Researcher: The target is a DUF4351 domain-containing protein from Planktothrix agardhii.

Target sequence: MTQGRAEGRAEGRAEGRAEGRAEGIEIGQINLIKRQLKRQLGELNQSIEDSLSQLSSEQLSALAEAIFDFSSVGDLSSWLETNCPS

Starting antibody Fv, with its heavy (HC) and light (LC) chains each numbered sequentially: VH: QVQLKESGPGILQPSQTLSLTCSFSGFSLDDDYGDISWIRQPSGKGLEWLAHILSDGDEFYNPSLKSRLKISKDTSNNQVFLKITSVDTADTATYYCVQDAFNYWGQGTSVTVSS VL: DIVLTQSPGSLAVSLGQRATISCRASESLLGKKYILLHWYQQKPGQPPKLLIYRASSRASGIPDRFSGSGSRTDFTLTINPVEADDVATYYCQQFRGSSDTFGAGTKLEIK

The two are predicted to dock like this:
């Protein structure tokens, strides 16, 4: 392995670390919202969990505001269909 | 459910080694995005990042302090450690551990280096 | 190290008005895929709380009166309208390179 490739790998690790942290923040935000939903509404089926994992930052922000109005998993499902049509 | 708690000596003397422990629950260092950082804040002053340890064991350090810092982990006991050698009064601060993916902070532990 | 310059150092804003806080980076914070800057709120005796991640995305539980903008070196946190609960110190953070740095902070008060 050449010195130039070793230096490129070190730069790649630092860059990958920064990008991974940026990506991980959003995954962590999704996980926090899922926990709040489960606490408020009970267990969520896998289809709903998968839908939640695909939300954009803007959709997550909107969901975080809407969650205060949910009384049932049905309210969440309806919100997802209305705000995140697939 | 994610909880982090820092512990340390409270008070120590110049030239000693500061040893800090972050004990956490609600995640594992082996999880995707299970990385932990140490950050400090002197009273009434700003925030200074110290070090970062990744799930794969990679360590990153503040370059201005790197010669004095060592971060390490004990994954089975859900702990991360930071050592700072040769402390002086400039190392007086509140020290935080942070779970980066959730951006969840411990409450901090106060450390005073007094002569 | 990437230097973050926050301005102003402090500001006083009337309830219901707009507060604008600036963070300028000495280098671009645009990475390969993401903008590598966060905003935090800190109240006395508490750890910092994440407000805005990746320059413009609100963290979970943050009301929409907080917003962030910017894409390379010049970033803005806007609070509109300002409420009494917003009295705090605000920090920007970059994590682009091998080390993180924070701005010096902006103290917001109600006048």
């Amino acid at each position: 392995m050449t010195q130039g490739r070793a230096e490129g790998r070190a730069e790649g690790r630092a860059e990958g670390r920064a990008e991974g942290r940026a990506e991980g923040i959003e995954i962590g935000q999704i996980n926090l919202i899922k926990r709040q939903l489960k606490r408020q509404l009970g267990e969520l089926n896998q289809s709903i969990e998968d839908s939640l994992s695909q939300l954009s930052s803007e959709q997550l922000s909107a969901l975080a505001e809407a969650i205060f109005d949910f009384s049932s998993v049905g309210d969440l499902s309806s919100w997802l269909e209305t705000n995140c049509p697939s | 459910q994610v909880q982090l708690k820092e512990s340390g000596p409270g008070i120590l003397q110049p030239s000693q080694t500061l040893s800090l422990t972050c004990s956490f629950s609600g995640f594992s260092l082996d999880d995707d995005y299970g990385d932990i950082s140490w950050i400090r804040q002197p009273s009434g002053k700003g925030l200074e990042w110290l070090a970062h340890i990744l799930s794969d064991g990679d360590e990153f350090y503040n370059p201005s302090l790197k010669s004095r810092l060592k971060i390490s982990k004990d994954t089975s006991n859900n702990q991360v450690f930071l050592k700072i050698t040769s402390v002086d009064t400039a190392d007086t601060a509140t020290y935080y551990c942070v779970q980066d993916a959730f951006n969840y902070w411990g409450q901090g532990t106060s450390v005073t280096v007094s002569s | 190290d990437i230097v973050l310059t926050q301005s102003p150092g402090s500001l006083a804003v009337s309830l219901g008005q707009r507060a604008t806080i600036s963070c300028r980076a000495s280098e671009s914070l645009l990475g390969k895929k993401y903008i590598l800057l966060h905003w935090y709120q800190q109240k006395p005796g508490q750890p910092p709380k994440l407000l805005i991640y990746r320059a413009s995305s609100r963290a979970s539980g943050i009301p929409d009166r907080f917003s962030g903008s910017g894409s390379r070196t010049d970033f803005t946190l806007t609070i509109n309208p300002v409420e009494a609960d917003d009295v705090a110190t605000y920090y920007c953070q970059q994590f682009r390179g091998s080390s993180d740095t924070f701005g010096a902070g902006t103290k917001l008060e109600i006048k």

Modeller: All structures and binding outcomes here are computed predictions, not measurements.

Researcher: What does the first round, LC Tyr53Ile + LC Arg54Tyr + LC Gly97Ser, do?

Modeller: It is predicted to destabilize the complex, so the starting design remains the parent sequence, on which the next mutations are made. LC Tyr53 hydrogen-bonds to target Glu26, LC Arg54 forms a salt bridge with it, and LC Gly97 makes a backbone hydrogen bond to target Arg17. The variant cannot be placed reliably, so I can only infer that removing a hydroxyl and a positive charge beside Glu26 is costly.

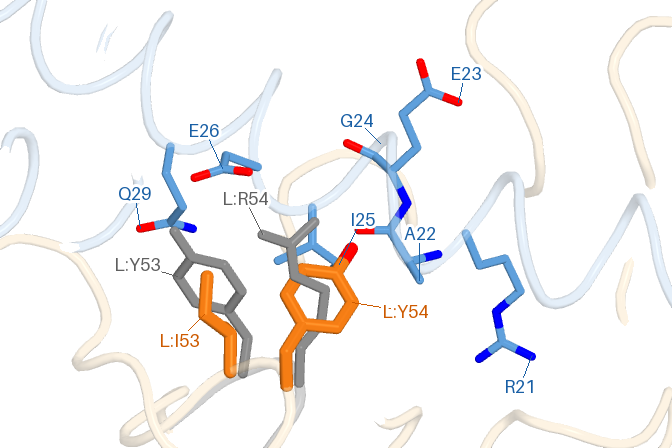
LC Arg54Tyr + LC Tyr53Ile are overlaid on the parent's pose near target Ile25, Glu26 and Gln29, with old side chains gray, new ones orange and target residues blue. The close-ups each come from a single predicted structure, whose polar contacts are dashed; the text follows the consensus of the predictions, so the two can differ.

Researcher: What about HC Asp100Glu + LC Gly31Glu + LC Tyr34Gly?

Modeller: The predicted complex is less stable. HC Glu100 keeps the salt bridge to target Arg21, but LC Gly34 gives up the tyrosine's contacts with target Glu19, Ala22 and Glu23. LC Glu31 brings an acid close to the target's acidic Glu15. The antibody also shifts, losing some HC packing. The LC mutations look the likelier cause, though neither is isolated.

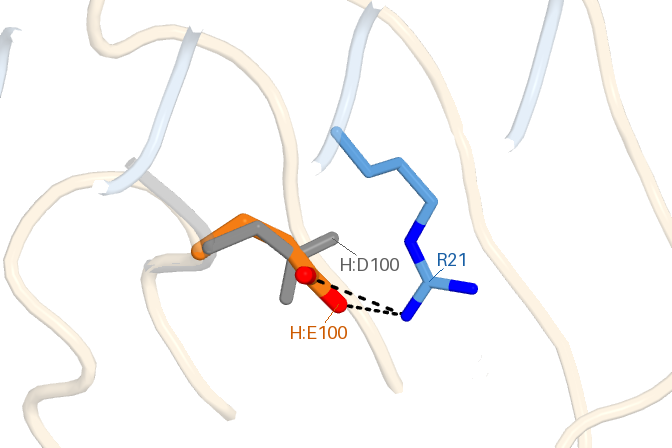
HC Asp100Glu is shown beside target Arg21.

Researcher: And LC Tyr34Arg + LC Arg54His?

Modeller: This pair is predicted to stabilize the complex, and it joins the parent sequence. LC Arg34 still lies against target Ala22 and Glu23, and adds salt bridges to Glu19 and Glu26. LC His54 trades the old salt bridge to target Glu26 for a hydrogen bond and gains packing against Ile25. A positive charge between two glutamates plausibly suits this patch, but the credit belongs to the pair.

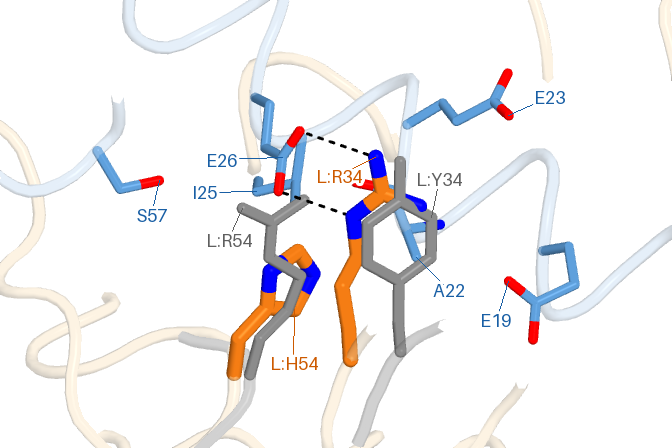
LC Arg54His + LC Tyr34Arg appear with target Glu19, Ala22, Ile25 and Glu26.

Researcher: How does HC Phe60Tyr + HC Phe102Val + LC Arg96Leu fare?

Modeller: It is predicted to destabilize the complex greatly. In the parent sequence, HC Phe60 rests against target Arg13 and Arg17, HC Phe102 covers target Gly28, Asn31 and Leu32, and LC Arg96 only grazes the target. Valine would probably cover less of the helix, but with no dependable structure for the variant, the cause stays open.

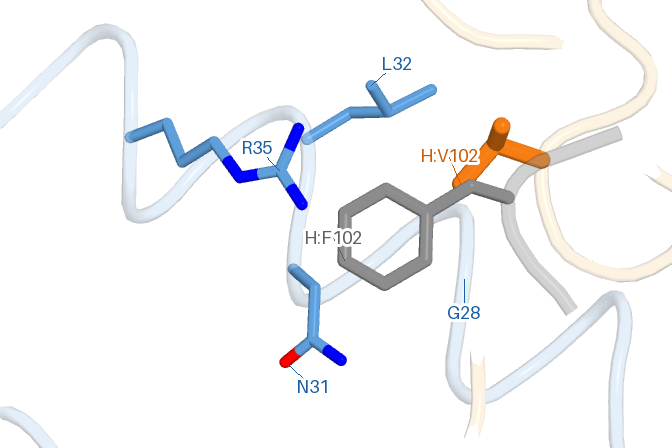
HC Phe102Val is drawn with target Gly28, Asn31, Leu32 and Arg35.

Researcher: What happens with LC Phe95Trp alone?

Modeller: The prediction is a destabilized complex. LC Phe95 sits against target Arg21 and Ala22, whereas tryptophan meets Arg21 and Ile25. LC His54 also loses its hydrogen bond to the backbone of target Ala22. The bigger ring seems to disturb the fit around that small residue, despite a backbone hydrogen bond gained elsewhere.

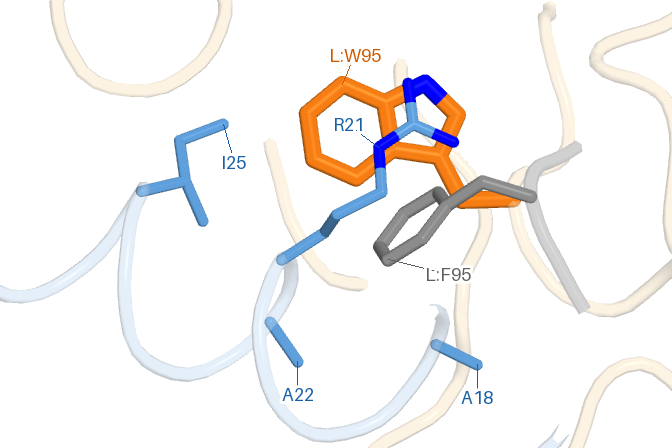
LC Phe95Trp is shown with target Ala18, Arg21, Ala22 and Ile25.

Researcher: And HC Glu59Asp?

Modeller: Predicted stability is essentially unchanged, and the mutation is not kept. The glutamate only brushes target Arg13, while the aspartate variant makes a backbone hydrogen bond to it. The charge is the same, and the added bond brings no evident benefit.

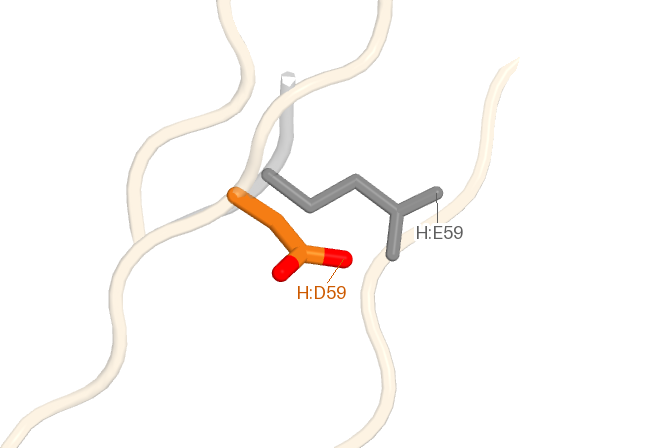
HC Glu59Asp is shown with no target residue near enough to draw.

Researcher: What comes of HC Asp58Glu + HC Asn103Asp + LC Ser57Ala?

Modeller: A large destabilization is predicted. HC Asp58 forms a salt bridge with target Arg13, which the longer glutamate fails to keep, suggesting that reach matters as well as charge. HC Asp103 loses the asparagine's faint contact with target Ile25, and a charge near that hydrophobic residue may be unwelcome. LC Ala57 settles against the target's own Ser57, but neither that nor new hydrogen bonds nearby compensate.

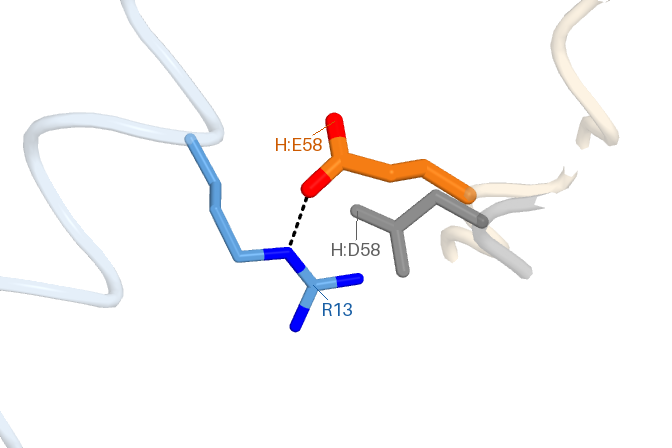
HC Asp58Glu appears beside target Arg13.

Researcher: What does LC Gly31Tyr do?

Modeller: It leaves the modelled complex about as stable as before, so glycine stays. Where glycine hardly meets the target, tyrosine lies against Glu15 and Glu19 and hydrogen-bonds to Glu19. Meanwhile, LC Lys32 exchanges its packing and backbone hydrogen bond with target Glu19 for a salt bridge. The gains and losses may cancel.

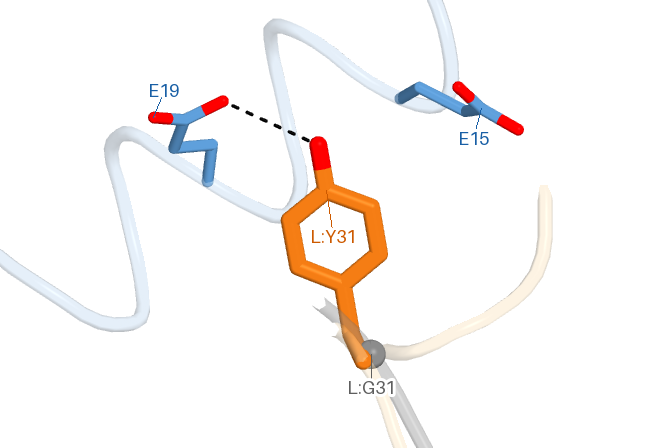
LC Gly31Tyr is drawn with target Glu15 and Glu19.

Researcher: How about HC Tyr104Asp + LC Arg34Leu?

Modeller: Together they are predicted to destabilize the complex severely. HC Asp104 loses the tyrosine's packing against target Leu32. LC Leu34 cannot make the arginine's salt bridges to target Glu19 and Glu26, and LC His54 lets go of Glu26 too. Both look like chemical mismatches, an acid by a hydrophobic patch and a hydrocarbon by an acidic one, though their shares are unknown.

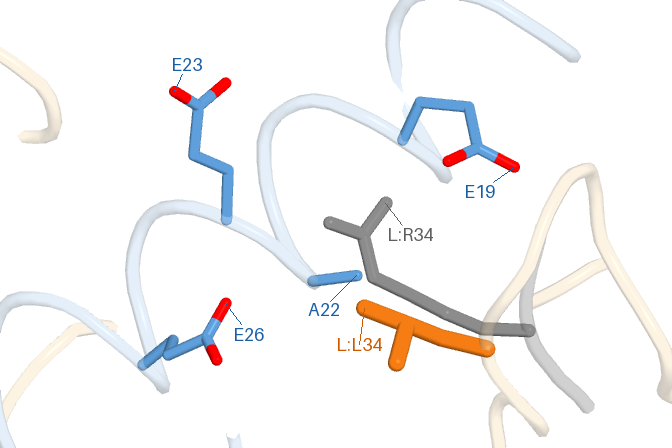
LC Arg34Leu is shown with target Glu19, Ala22, Glu23 and Glu26.

Researcher: And the round with HC Asp100Tyr + LC Ser99Gly?

Modeller: Predicted stability falls. HC Tyr100 leans on target Arg21 and Ile25 but gives up the aspartate's salt bridge to Arg21, which HC Asp35 takes over. LC position 99 only skims target Arg17 either way, yet neighbouring LC Ser98 loses its backbone hydrogen bond to that arginine. Either the missing acid or a looser LC loop could be responsible.

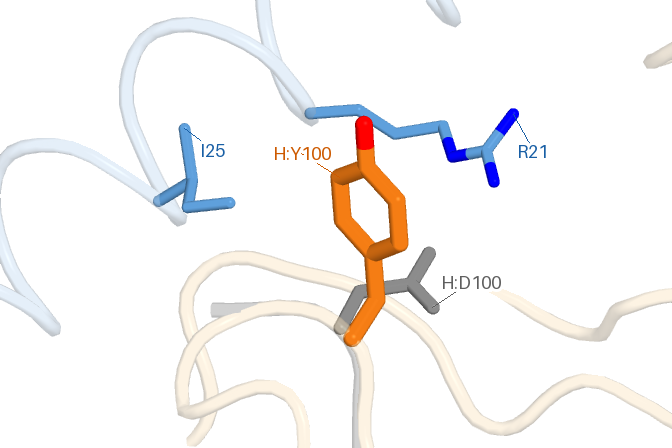
HC Asp100Tyr appears with target Arg21 and Ile25.

Researcher: What is the result of HC Phe102Val + LC Asp100Trp?

Modeller: The complex is predicted to be much less stable. HC Val102 reaches target Gly28 but no longer Asn31 or Leu32. LC Trp100 forfeits the aspartate's salt bridges to target Arg17 and Arg21, and HC His52 loses its hold on both arginines. The pair appears to weaken the hydrophobic and charged parts of the interface at once.

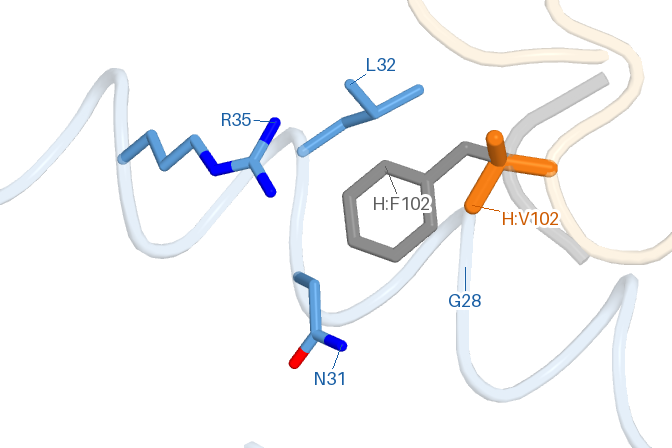
HC Phe102Val is shown near target Gly28, Asn31, Leu32 and Arg35.

Researcher: What about LC Ser60Phe?

Modeller: It is predicted to stabilize the complex and is carried forward. The backbone hydrogen bond to target Gln29 remains, and where serine packs only against target Leu32, the ring also reaches Ile33, Gln36 and Ala64. As a lone mutation it earns the credit, most likely by covering a largely hydrophobic surface that serine leaves open.

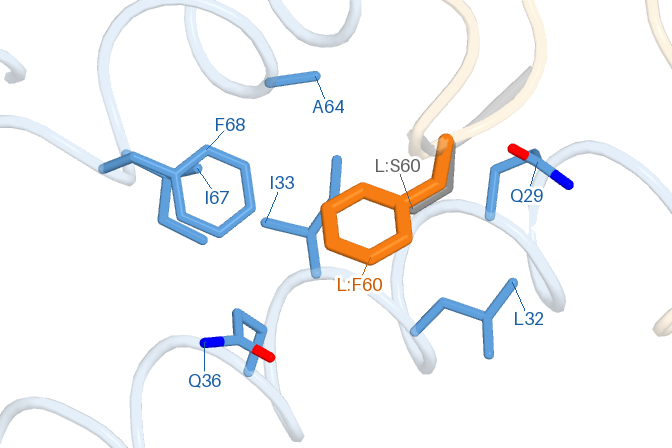
LC Ser60Phe is drawn with target Gln29, Leu32, Ile33, Gln36 and Ala64.

Researcher: How does HC Asp100Glu + HC Ala101Glu + LC Gly31Leu turn out?

Modeller: The predicted complex is more stable, and all three enter the parent sequence. HC Glu100 preserves the salt bridge to target Arg21, and HC Glu101 sits against target Gly24 as alanine does. LC Leu31 adds packing along target Glu15, Ala18 and Glu19, while LC Lys32 replaces LC Arg34 as the salt-bridge partner of Glu19. The leucine's packing is the most visible gain, but this round does not isolate it.

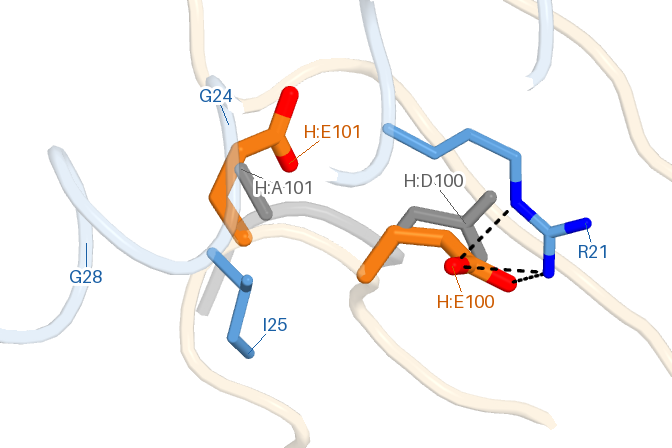
HC Ala101Glu + HC Asp100Glu appear with target Arg21, Gly24, Ile25 and Gly28.

Researcher: And HC Phe60Tyr + HC Glu101Thr + LC Leu36Tyr?

Modeller: That combination is expected to destabilize the complex. HC Tyr60 keeps the packing against target Arg13 and Arg17, and HC Thr101 adds a backbone hydrogen bond with target Ile25. LC Tyr36 spreads from target Ala18 onto Glu19 and Ala22, while LC Leu31 loses Ala18 and Glu19. The tyrosine may crowd out the leucine, but these mixed changes do not clearly explain the result.

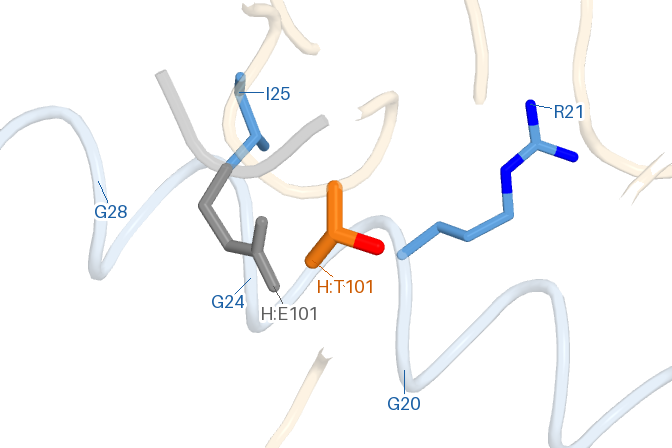
HC Glu101Thr is shown with target Gly20, Arg21, Gly24 and Ile25.

Researcher: What follows from HC Glu100Thr + HC Phe102Met + LC Ser57Asn?

Modeller: A loss of stability is predicted. HC Thr100 has no charge to pair with target Arg21. HC Met102 keeps target Gly28 and Leu32 but misses Arg35, and LC Asn57 drops the hydrogen bond to target Ser57. Each mutation removes an interaction, so any of them could contribute.

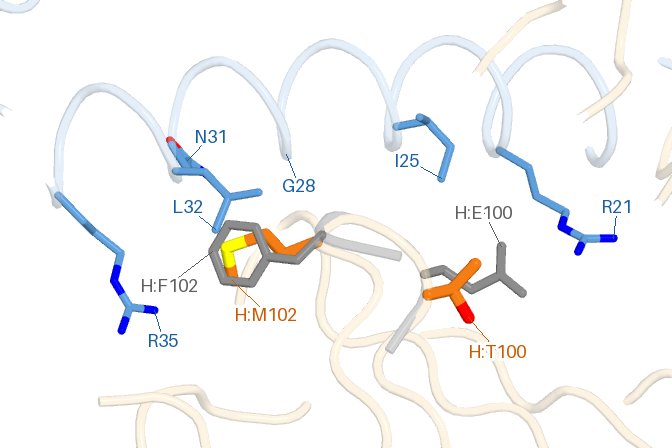
HC Phe102Met + HC Glu100Thr are drawn with target Arg21, Gly28, Leu32 and Arg35.

Researcher: What about HC Tyr33His + LC Arg34Lys + LC Ser98Pro?

Modeller: The prediction is about level with the parent sequence, which is retained. LC Lys34 keeps the salt bridge to target Glu26, though not the packing against Ala22, and LC Pro98 preserves the backbone hydrogen bond to target Arg17. HC His33 loses the tyrosine's hydrogen bond to target Asn31. In this combination, either positive side chain seems adequate at LC position 34.

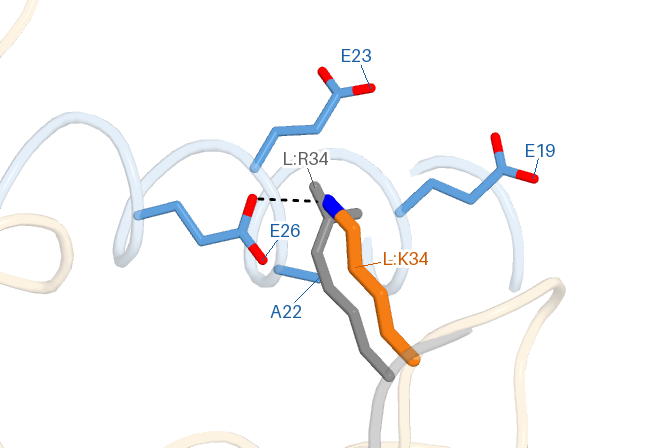
LC Arg34Lys appears with target Glu19, Ala22, Glu23 and Glu26.

Researcher: How does HC Phe60Asn + LC Arg96Lys do?

Modeller: It is predicted to destabilize the complex sharply. HC Phe60 lies against target Arg13 and Arg17, whereas asparagine makes no lasting contact. LC Lys96 keeps the arginine's charge but not its salt bridge to target Glu15. Aromatic rings pack well against arginines, so losing this one is a plausible cost, alongside the broken ion pair.

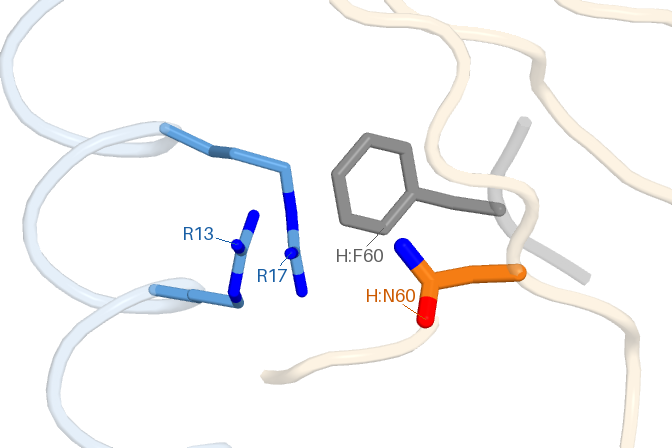
HC Phe60Asn is shown with target Arg13 and Arg17.

Researcher: And LC Leu31Pro?

Modeller: The modelled complex is destabilized. Proline loses the leucine's packing along target Glu15, Ala18 and Glu19. The salt bridge from LC Lys32 to Glu19 also goes, as does the contact of LC Leu36 with Ala18. Since tyrosine packs here without a benefit, the leucine's particular fit or the loop's shape probably matters more than contact alone.

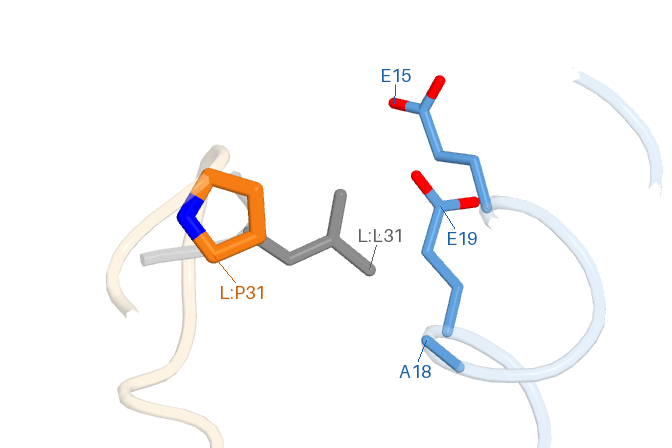
LC Leu31Pro is drawn with target Glu15, Ala18 and Glu19.

Researcher: Which design comes out best overall?

Modeller: The one carrying HC Asp100Glu + HC Ala101Glu + LC Gly31Leu + LC Tyr34Arg + LC Arg54His + LC Ser60Phe. It is predicted to form a far more stable complex than the starting design, with a confidently modelled interface.

Its sequence is: VH: QVQLKESGPGILQPSQTLSLTCSFSGFSLDDDYGDISWIRQPSGKGLEWLAHILSDGDEFYNPSLKSRLKISKDTSNNQVFLKITSVDTADTATYYCVQEEFNYWGQGTSVTVSS VL: DIVLTQSPGSLAVSLGQRATISCRASESLLLKKRILLHWYQQKPGQPPKLLIYHASSRAFGIPDRFSGSGSRTDFTLTINPVEADDVATYYCQQFRGSSDTFGAGTKLEIK

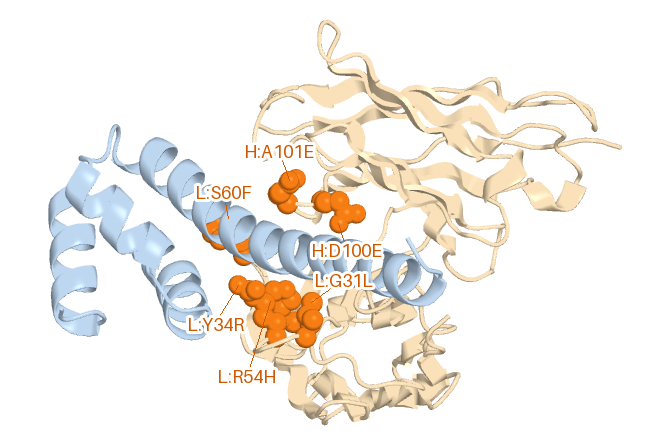
The whole final complex has the target in pale blue and the binder in pale orange, with side chains that differ from the start as orange spheres.

Researcher: So what does this target want from a binder?

Modeller: The predictions favor matching its helical surface patch by patch. Target Arg13, Arg17 and Arg21 are best met by acids, namely HC Asp58, LC Asp100 and Asp or Glu at HC position 100, with the ring of HC Phe60 alongside. Target Glu15, Glu19 and Glu26 suit positive partners: LC Arg96, LC Lys32 and Arg or Lys at LC position 34, supported by a hydrogen bond from LC His54.

Around target Leu32 and Ile33, the predictions favor aromatic side chains, as in LC Phe60, HC Phe102 and HC Tyr104. Near the target's small Ala18 and Ala22, they favor the fit of LC Leu31 and LC Phe95.

Single mutations argue for phenylalanine at LC position 60, and against proline at LC position 31 or tryptophan at LC position 95. The remaining cautions come from combined mutations and are less certain: avoid removing paired charges or shrinking the rings at HC positions 60, 102 and 104, and do not assume that a side chain of the same charge will keep a salt bridge.